# Redesigning a nanobody against an archaeal AsnC/Lrp domain

Our target is the transcription regulator AsnC/Lrp ligand binding domain-containing protein from Nanoarchaeota.

Target sequence: MIEAYILVNVKPGKEKDLVENLTKEIGNSLISADIVYGEYDVILKVRIESFNELRNTVVEKIRKLDYVERTITLIVAS

Starting nanobody, numbered sequentially along the chain: DVQLQESGGGLVQAGGSLRLSCAASGSVSDFIAMGWWRQAPGKEREFVARILSDGDTNLADSVKGRFTISIDSAENTLALQMNRLKPEDTAVYYCFAIGYRTYWGQGTQVTVSS

This is the structural model for those sequences.
């Protein structure tokens, strides 16, 4: 298992839409979701089996959403 | 600020049942989702169950068929019904709620003796 933070920018007003979508799509992997102020709009923490699964199952699903503008993935060092 | 308070933990024999409750200071209908994570001594935290505002539920494979998650809007509480408990269910159970941010309770101890 690995943990990662995903920092996401979305179109204005789509922060809750992102959180709602991810809660449905990756709910078992989603540790936390926080809507924040700053350079990014949403901070996600996820727990998943492998880096390949993180990229293919989580990051790709986020990037497919038409209101997602930018993502950065930070893998928790272990 | 939202506060979550768990109750209903305790000591139970294997095969027994417990019902955990989580009281929220805000309306449970205002959250996108609520649920439970657990952490056993020396182990990483583990997802248990989540219920969404539309009533859809997700449970971990290890608890499917034994645990049920529900919201009681009249009592403004989240509940976890835990049946056919096993020693490996022994953990601190944390209530969570997702709104603008993720809120966590302080945890309640569940101990299942063999």
């Amino acid at each position: 298992m690995i943990e990662a933070y995903i920092l996401v920018n979305v179109k204005p007003g789509k922060e809750k839409d992102l959180v709602e979508n991810l809660t449905k799509e990756i709910g078992n992997s989603l540790i936390s979701a926080d809507i924040v102020y700053g350079e990014y709009d949403v901070i996600l923490k996820v727990r998943i089996e492998s880096f390949n699964e993180l990229r293919n199952t989580v990051v790709e699903k986020i990037r497919k959403l038409d209101y997602v503008e930018r993502t950065i993935t930070l893998i928790v060092a272990s | 600020d939202v506060q979550l308070q768990e109750s209903g933990g305790g000591l139970v024999q294997a095969g027994g049942s417990l019902r955990l409750s989580c009281a929220a200071s805000g309306s449970v209908s205002d959250f996108i989702a609520m649920g439970w994570w657990r952490q056993a001594p020396g182990k990483e935290r583990e997802f248990v169950a989540r219920i969404l505002s539309d009533g859809d539920t997700n449970l971990a494979d290890s608890v499917k068929g034994r645990f049920t998650i529900s919201i009681d809007s009249a009592e403004n509480t989240l509940a976890l019904q835990m049946n056919r408990l096993k020693p490996e269910d022994t953990a601190v159970y944390y209530c969570f709620a997702i709104g603008y941010r993720t809120y966590w309770g302080q945890g309640t101890q569940v101990t299942v003796s063999s």

Every structure and change in binding you'll meet here is a computed prediction, not a lab measurement.

## 1. Ile32→Val, Ile98→Val

We begin with two binder isoleucines. Ile32, in CDR1, rests on the target's helical Val19, Glu20 and Thr23, while Ile98, in CDR3, grazes Val19, Thr23 and Leu30. Shortening both seems to diminish predicted affinity, so we keep the starting design. No reliable pose emerges. Losing two carbons may thin the packing, but we can't single out either swap.

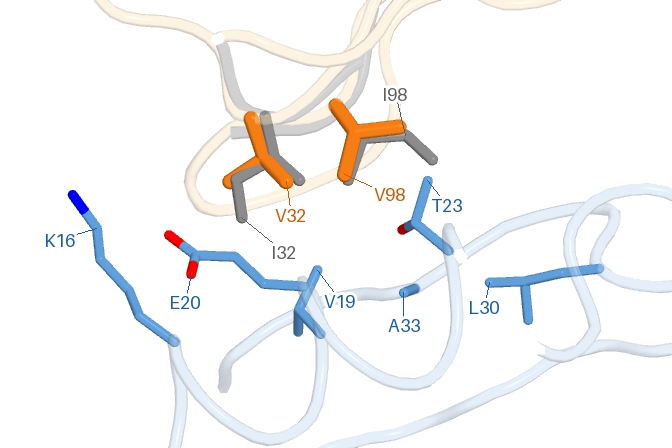
Ile32→Val and Ile98→Val near the target's Val19, Glu20, Thr23 and Leu30, with old side chains gray, new ones orange and target residues blue. Only one of the repeated predictions is pictured each time, with dashes for its possible hydrogen bonds; only those that persist from model to model count as bonds in the text.

## 2. Arg50→Ile, Tyr100→Trp, Arg101→Trp

In CDR2, Arg50 lies against the target's Thr23 and Gly27. In CDR3, Tyr100 pairs backbones with the target's Ile35, and Arg101 leans on Asp34. This mutant versus the current lead: a large predicted advantage to the lead. Its placement is uncertain. Perhaps trading two flexible, charged arginines for hydrophobic residues suits these partly polar surfaces poorly.

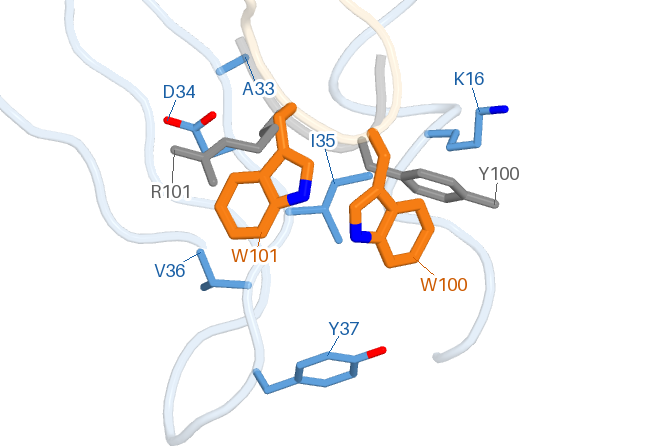
Tyr100→Trp and Arg101→Trp beside the target's Ala33, Asp34 and Ile35.

## 3. Asp54→Pro, Thr102→Phe

Let's talk about Asp54, in CDR2, and Thr102, in CDR3. The first just brushes the target's Lys24. The second packs against the target's Ser32 and hydrogen-bonds with Ala33 and Asp34. Swapping them badly hurts predicted binding, and leaves no trustworthy pose. Phenylalanine lacks threonine's hydroxyl and may crowd the strand, while proline could distort CDR2.

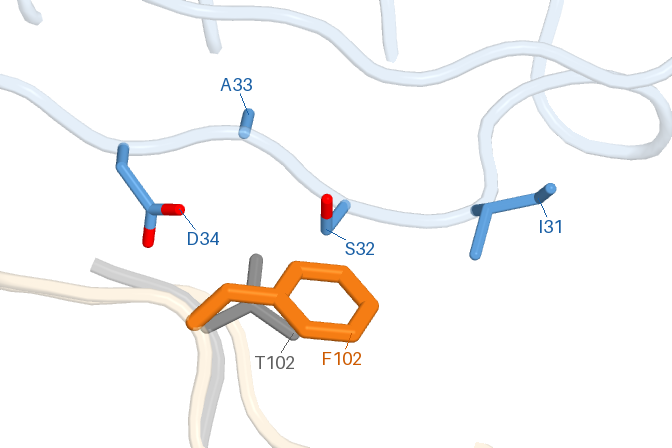
Thr102→Phe, laid onto the earlier design's pose, beside the target's Ser32, Ala33 and Asp34.

## 4. Leu52→Tyr, Arg101→Phe

CDR2's Leu52 sits on the target's Thr23 and Lys24, and Arg101 on Asp34. If we make both aromatic, the binder is expected to bind less strongly. Both rings keep those partners, Tyr52 adds a hydrogen bond to Thr23's backbone, and binder Ile98 settles against Thr23. The contacts don't explain the drop, though losing a positive charge beside Asp34 might contribute.

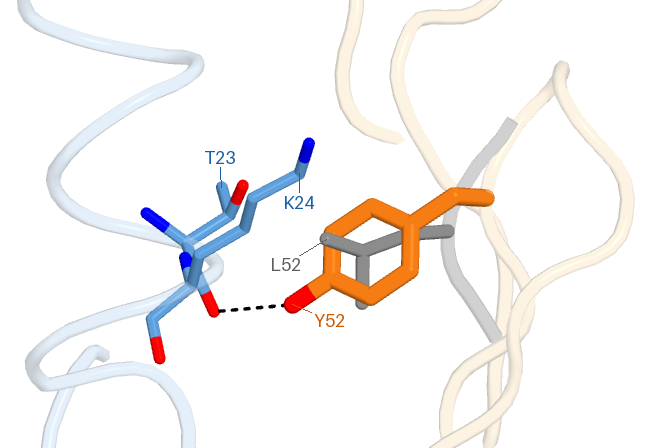
Leu52→Tyr beside the target's Thr23 and Lys24.

## 5. Ser53→Lys, Tyr100→Asn

Ser53, in CDR2, has no lasting contact, and Tyr100 holds the target's Ile35 through its backbone. These swaps seem to enhance predicted affinity, and the mutant becomes the current lead. Asn100 keeps the backbone bond, which evidently needs no aromatic ring, and Lys53 finds no steady partner. The contacts leave the gain unexplained.

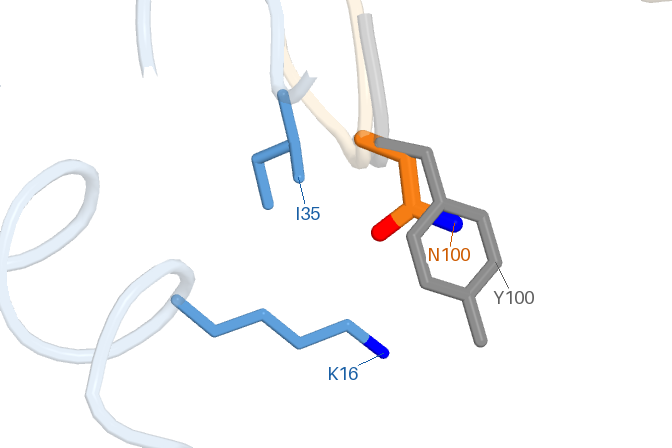
Tyr100→Asn near the target's Lys16 and Ile35.

## 6. Ile32→Ser, Arg50→Lys, Asp54→Gln

In our new lead, Ile32 covers the target's Val19 and Glu20, and Asp54 skims Lys24. Arg50 packs on Thr23 and Gly27 and hydrogen-bonds to the backbone of Thr23 and Lys24. Mutant versus lead: the predicted advantage goes heavily to the lead. No dependable pose appears. Lysine keeps the charge but may miss arginine's multiple hydrogen bonds, and serine offers little hydrophobic surface.

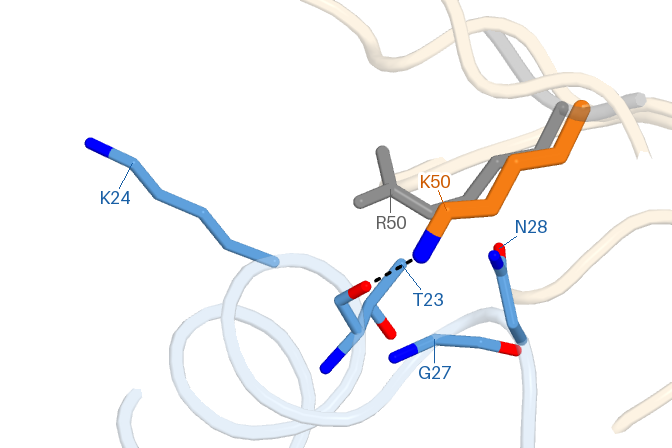
Arg50→Lys beside the target's Thr23, Lys24, Gly27 and Asn28.

## 7. Ile32→Leu, Arg101→Asp

Let's talk about Ile32 and Arg101 together, one on the target's Val19 and Glu20, the other on Asp34. This pair of swaps hurts predicted binding severely. The mutant can't be placed with confidence, but Asp101 would put a negative charge beside another, and leucine's different branching may fit the helix less well.

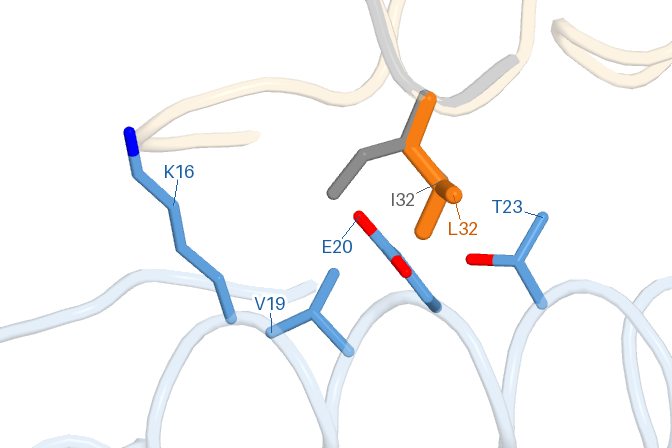
Ile32→Leu, laid onto the earlier design's pose, near the target's Val19, Glu20 and Thr23.

## 8. Ile98→Tyr, Asn100→Arg

Ile98 lightly touches the target's Val19, Thr23, Leu30 and Ala33, and Asn100 pairs with Ile35. If we enlarge both, predicted binding is weaker.

Tyr98 packs broadly and hydrogen-bonds to Leu30's backbone, and Arg100 keeps the pairing. Binder Asp54 gains a salt bridge to Lys24 but nears the like-charged Glu20. Meanwhile, binder Glu44, Arg50 and Trp104 lose packing on the target's Arg47, Gly27 and Ile31, respectively. The added bulk may shift the whole binder.

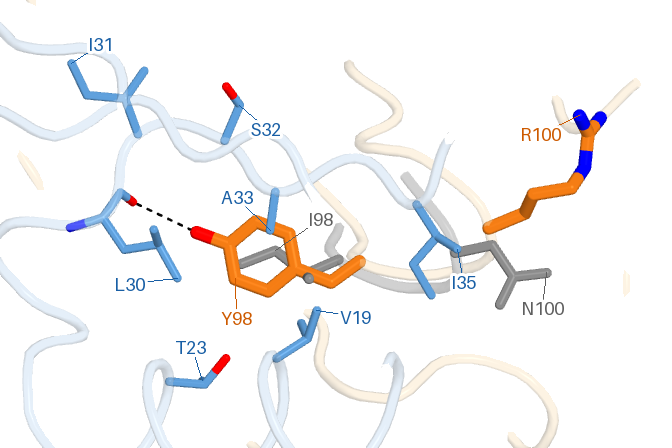
Ile98→Tyr and Asn100→Arg near the target's Val19, Thr23, Leu30, Ser32 and Ile35.

## 9. Asp30→Glu, Ile32→Val, Asp54→Trp

CDR1's Asp30 has no steady partner, Ile32 rests on the target's Val19 and Glu20, and Asp54 grazes Lys24. These swaps seem to diminish predicted affinity sharply. Glu30 stays free, Val32 trades Val19 for Thr23, Trp54 packs on Glu20, and binder Lys53 forms a salt bridge with Glu20. Nothing there clearly accounts for so large a loss.

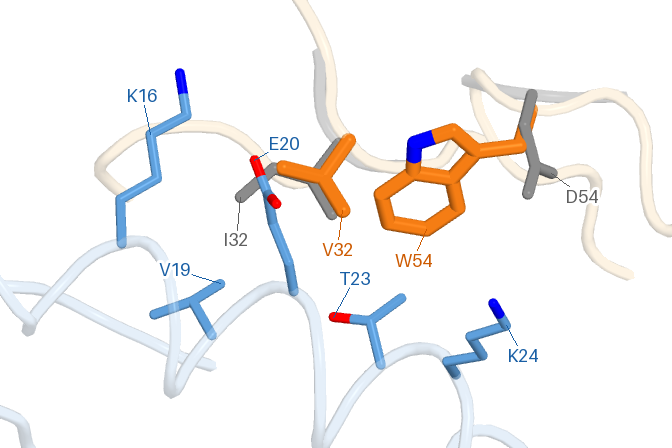
Ile32→Val and Asp54→Trp near the target's Val19, Glu20, Thr23 and Lys24.

## 10. Leu52→Phe, Asp56→Glu

Leu52 lies on the target's Thr23 and Lys24, and CDR2's Asp56 only just reaches Lys24. Mutant versus lead: predicted advantage to the lead. Phe52 keeps both partners, and Glu56 forms a salt bridge with Lys24. But binder Arg50 loses its packing on Thr23, and binder Asn58 its hydrogen bond to the target's Asn28. The larger residues may unsettle their neighbors.

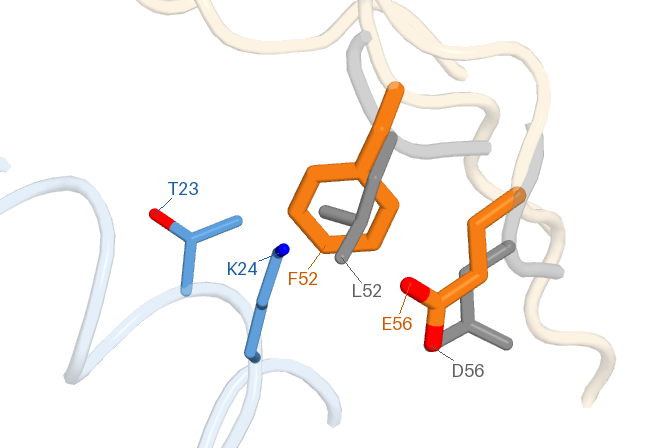
Leu52→Phe and Asp56→Glu beside the target's Thr23 and Lys24.

## 11. Asp56→Ser, Thr102→Ile

Let's talk about Asp56, at the fringe of the target's Lys24, and Thr102, bonded along its Ala33 and Asp34. Replacing them does major harm to predicted binding, with no convincing pose. Isoleucine branches like threonine but has no hydroxyl, so that group may matter. We also lose a charge near Lys24, however.

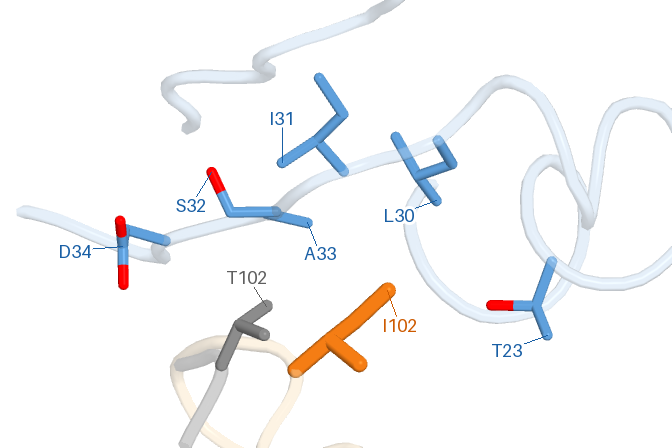
Thr102→Ile beside the target's Ser32, Ala33 and Asp34.

## 12. Ile32→Val, Ala33→Ser, Leu52→Asp

Ile32 sits on the target's Val19 and Glu20, its CDR1 neighbor Ala33 brushes Thr23, and Leu52 covers Thr23 and Lys24. If we make these swaps, the binder is predicted to bind more strongly, so this becomes the current lead.

Val32 packs on Glu20 and Thr23, and Ser33 on Thr23. Binder Asp52, Asp54 and Asp56 all form salt bridges with Lys24. Binder Ile98 gains packing on Leu30, though Arg50 loses it on Thr23. Surrounding the lysine with negative charge plausibly helps, but no swap is tested alone.

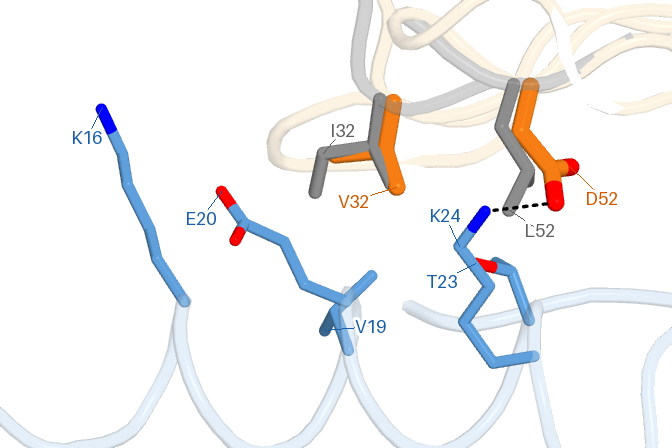
Ile32→Val and Leu52→Asp near the target's Glu20, Thr23 and Lys24.

## 13. Arg50→Gln, Asp52→Phe, Asp54→Pro

Arg50 now hydrogen-bonds to the target's Thr23 and Asn28 and packs on Gly27, while Asp52 and Asp54 pair with Lys24. These swaps seem to diminish predicted affinity greatly. Gln50 keeps only Gly27, Phe52 packs on Thr23 and Lys24, and Pro54 has no steady contact. Binder Ser33 and Ile98 lose packing too. Stripping so many polar links at once is the likely cost.

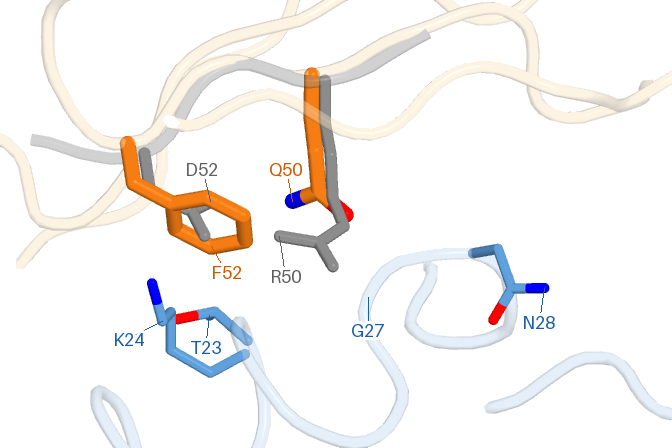
Arg50→Gln and Asp52→Phe beside the target's Thr23, Lys24, Gly27 and Asn28.

## 14. Val32→Ala, Ile98→Arg, Thr102→His

Val32 touches the target's Glu20 and Thr23, Ile98 touches Thr23 and Leu30, and Thr102 lies along the strand from Ser32 to Asp34. Mutant versus lead: a wide predicted margin for the lead. The pose is unresolved. Alanine may pack too little, arginine brings charge toward a hydrophobic leucine, and histidine may be too bulky for the strand.

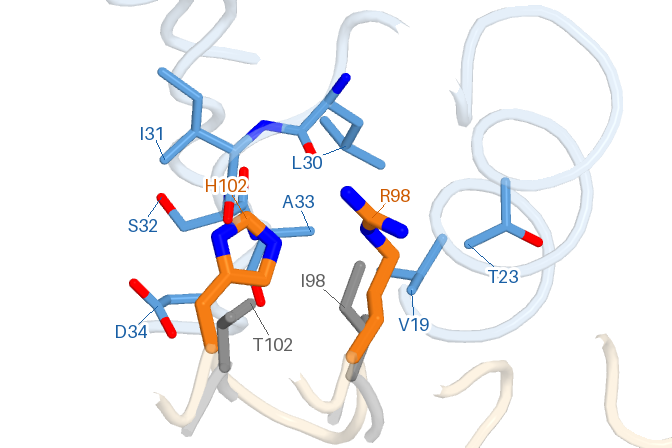
Ile98→Arg and Thr102→His, laid onto the earlier design's pose, near the target's Thr23, Leu30, Ser32 and Ala33.

## 15. Phe31→Leu, Asp54→Trp

Let's talk about CDR1's Phe31, which has no regular contact, and Asp54, paired with the target's Lys24. Swapping them helps predicted binding, and we carry both swaps forward.

Leu31 stays uninvolved, while Trp54 spreads across Glu20, Thr23 and Lys24. Binder Asp30 and Asn100 gain hydrogen bonds to the target's Lys16, although Asp52 lets go of Lys24 and Ser33 loosens from Thr23. Broad packing may outweigh the lost salt bridges. Recall that Trp54 packed only on Glu20 in mutant 9, so its value probably depends on its neighbors.

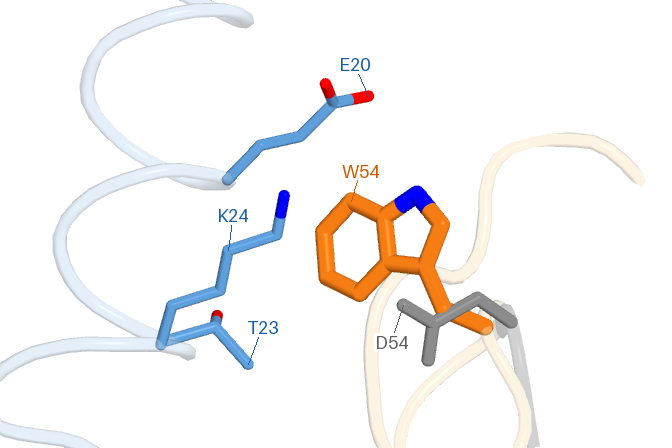
Asp54→Trp beside the target's Glu20, Thr23 and Lys24.

## 16. Asp30→His, Ser33→Phe

Asp30's backbone hydrogen-bonds to the target's Lys16, and binder Ser33 only skims Thr23. If we make these swaps, the binder is expected to bind far less strongly, and the current lead stands. No credible pose results. Phenylalanine may not fit so close to the helix, and histidine removes a negative charge near Lys16.

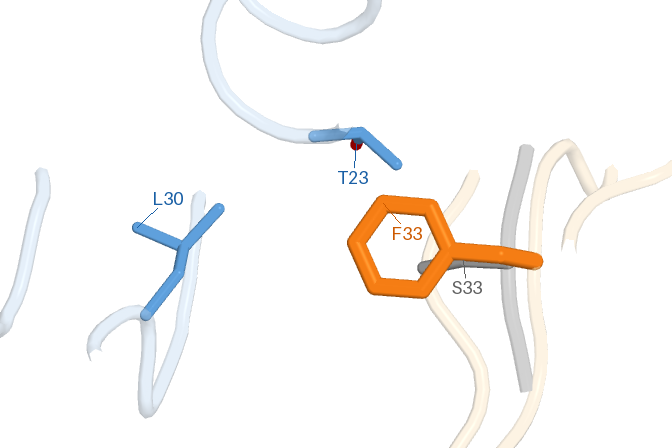
Ser33→Phe, laid onto the earlier design's pose, near the target's Thr23 and Leu30.

## What this target wants

The best design overall is mutant 15, with a confidently modelled interface and far better predicted binding than the start. It carries Phe31→Leu, Ile32→Val, Ala33→Ser, Leu52→Asp, Ser53→Lys, Asp54→Trp and Tyr100→Asn.

Final sequence: DVQLQESGGGLVQAGGSLRLSCAASGSVSDLVSMGWWRQAPGKEREFVARIDKWGDTNLADSVKGRFTISIDSAENTLALQMNRLKPEDTAVYYCFAIGNRTYWGQGTQVTVSS

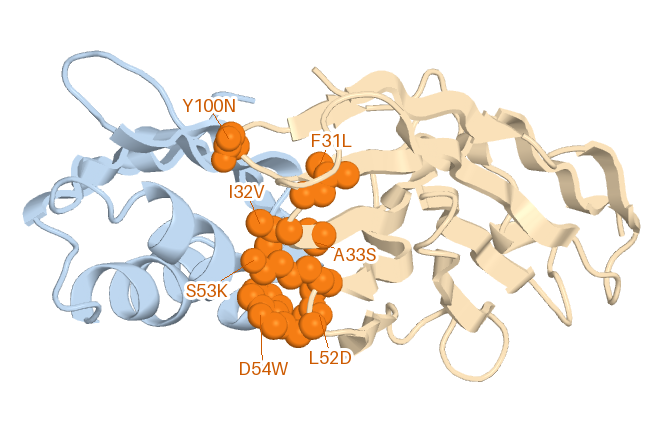
The final complex, with the target pale blue, the binder pale orange and side chains that differ from the start as orange spheres.

Along the target's helical face, the predictions favor a compact valine at binder position 32 and, with the right neighbors, a broad tryptophan at 54. Polar links surround them: Lys53 to Glu20, Arg50 to Thr23 and Asn28, and Asp30's backbone and Asn100 to Lys16. Hydrophobic Ile98 covers the target's Leu30.

Along the target's strand, they favor keeping CDR3's backbone bonds, with asparagine at 100 pairing with Ile35, arginine at 101 beside Asp34, and the small, hydroxyl-bearing Thr102 against Ala33. The framework, never varied here, contributes too. Trp37 and Trp104 pack on the target's Ile31, Phe47 rests on Asn28, and Glu44 and Arg45 form salt bridges with Arg47 and Glu3, respectively.

The predictions discourage replacing binder Arg50, Arg101 or Thr102, putting rings at 33 or 52, and enlarging 98. Every mutant that does so loses ground, though always with other swaps alongside. They also warn us that a new contact is worth having only if the rest of the interface can accommodate it.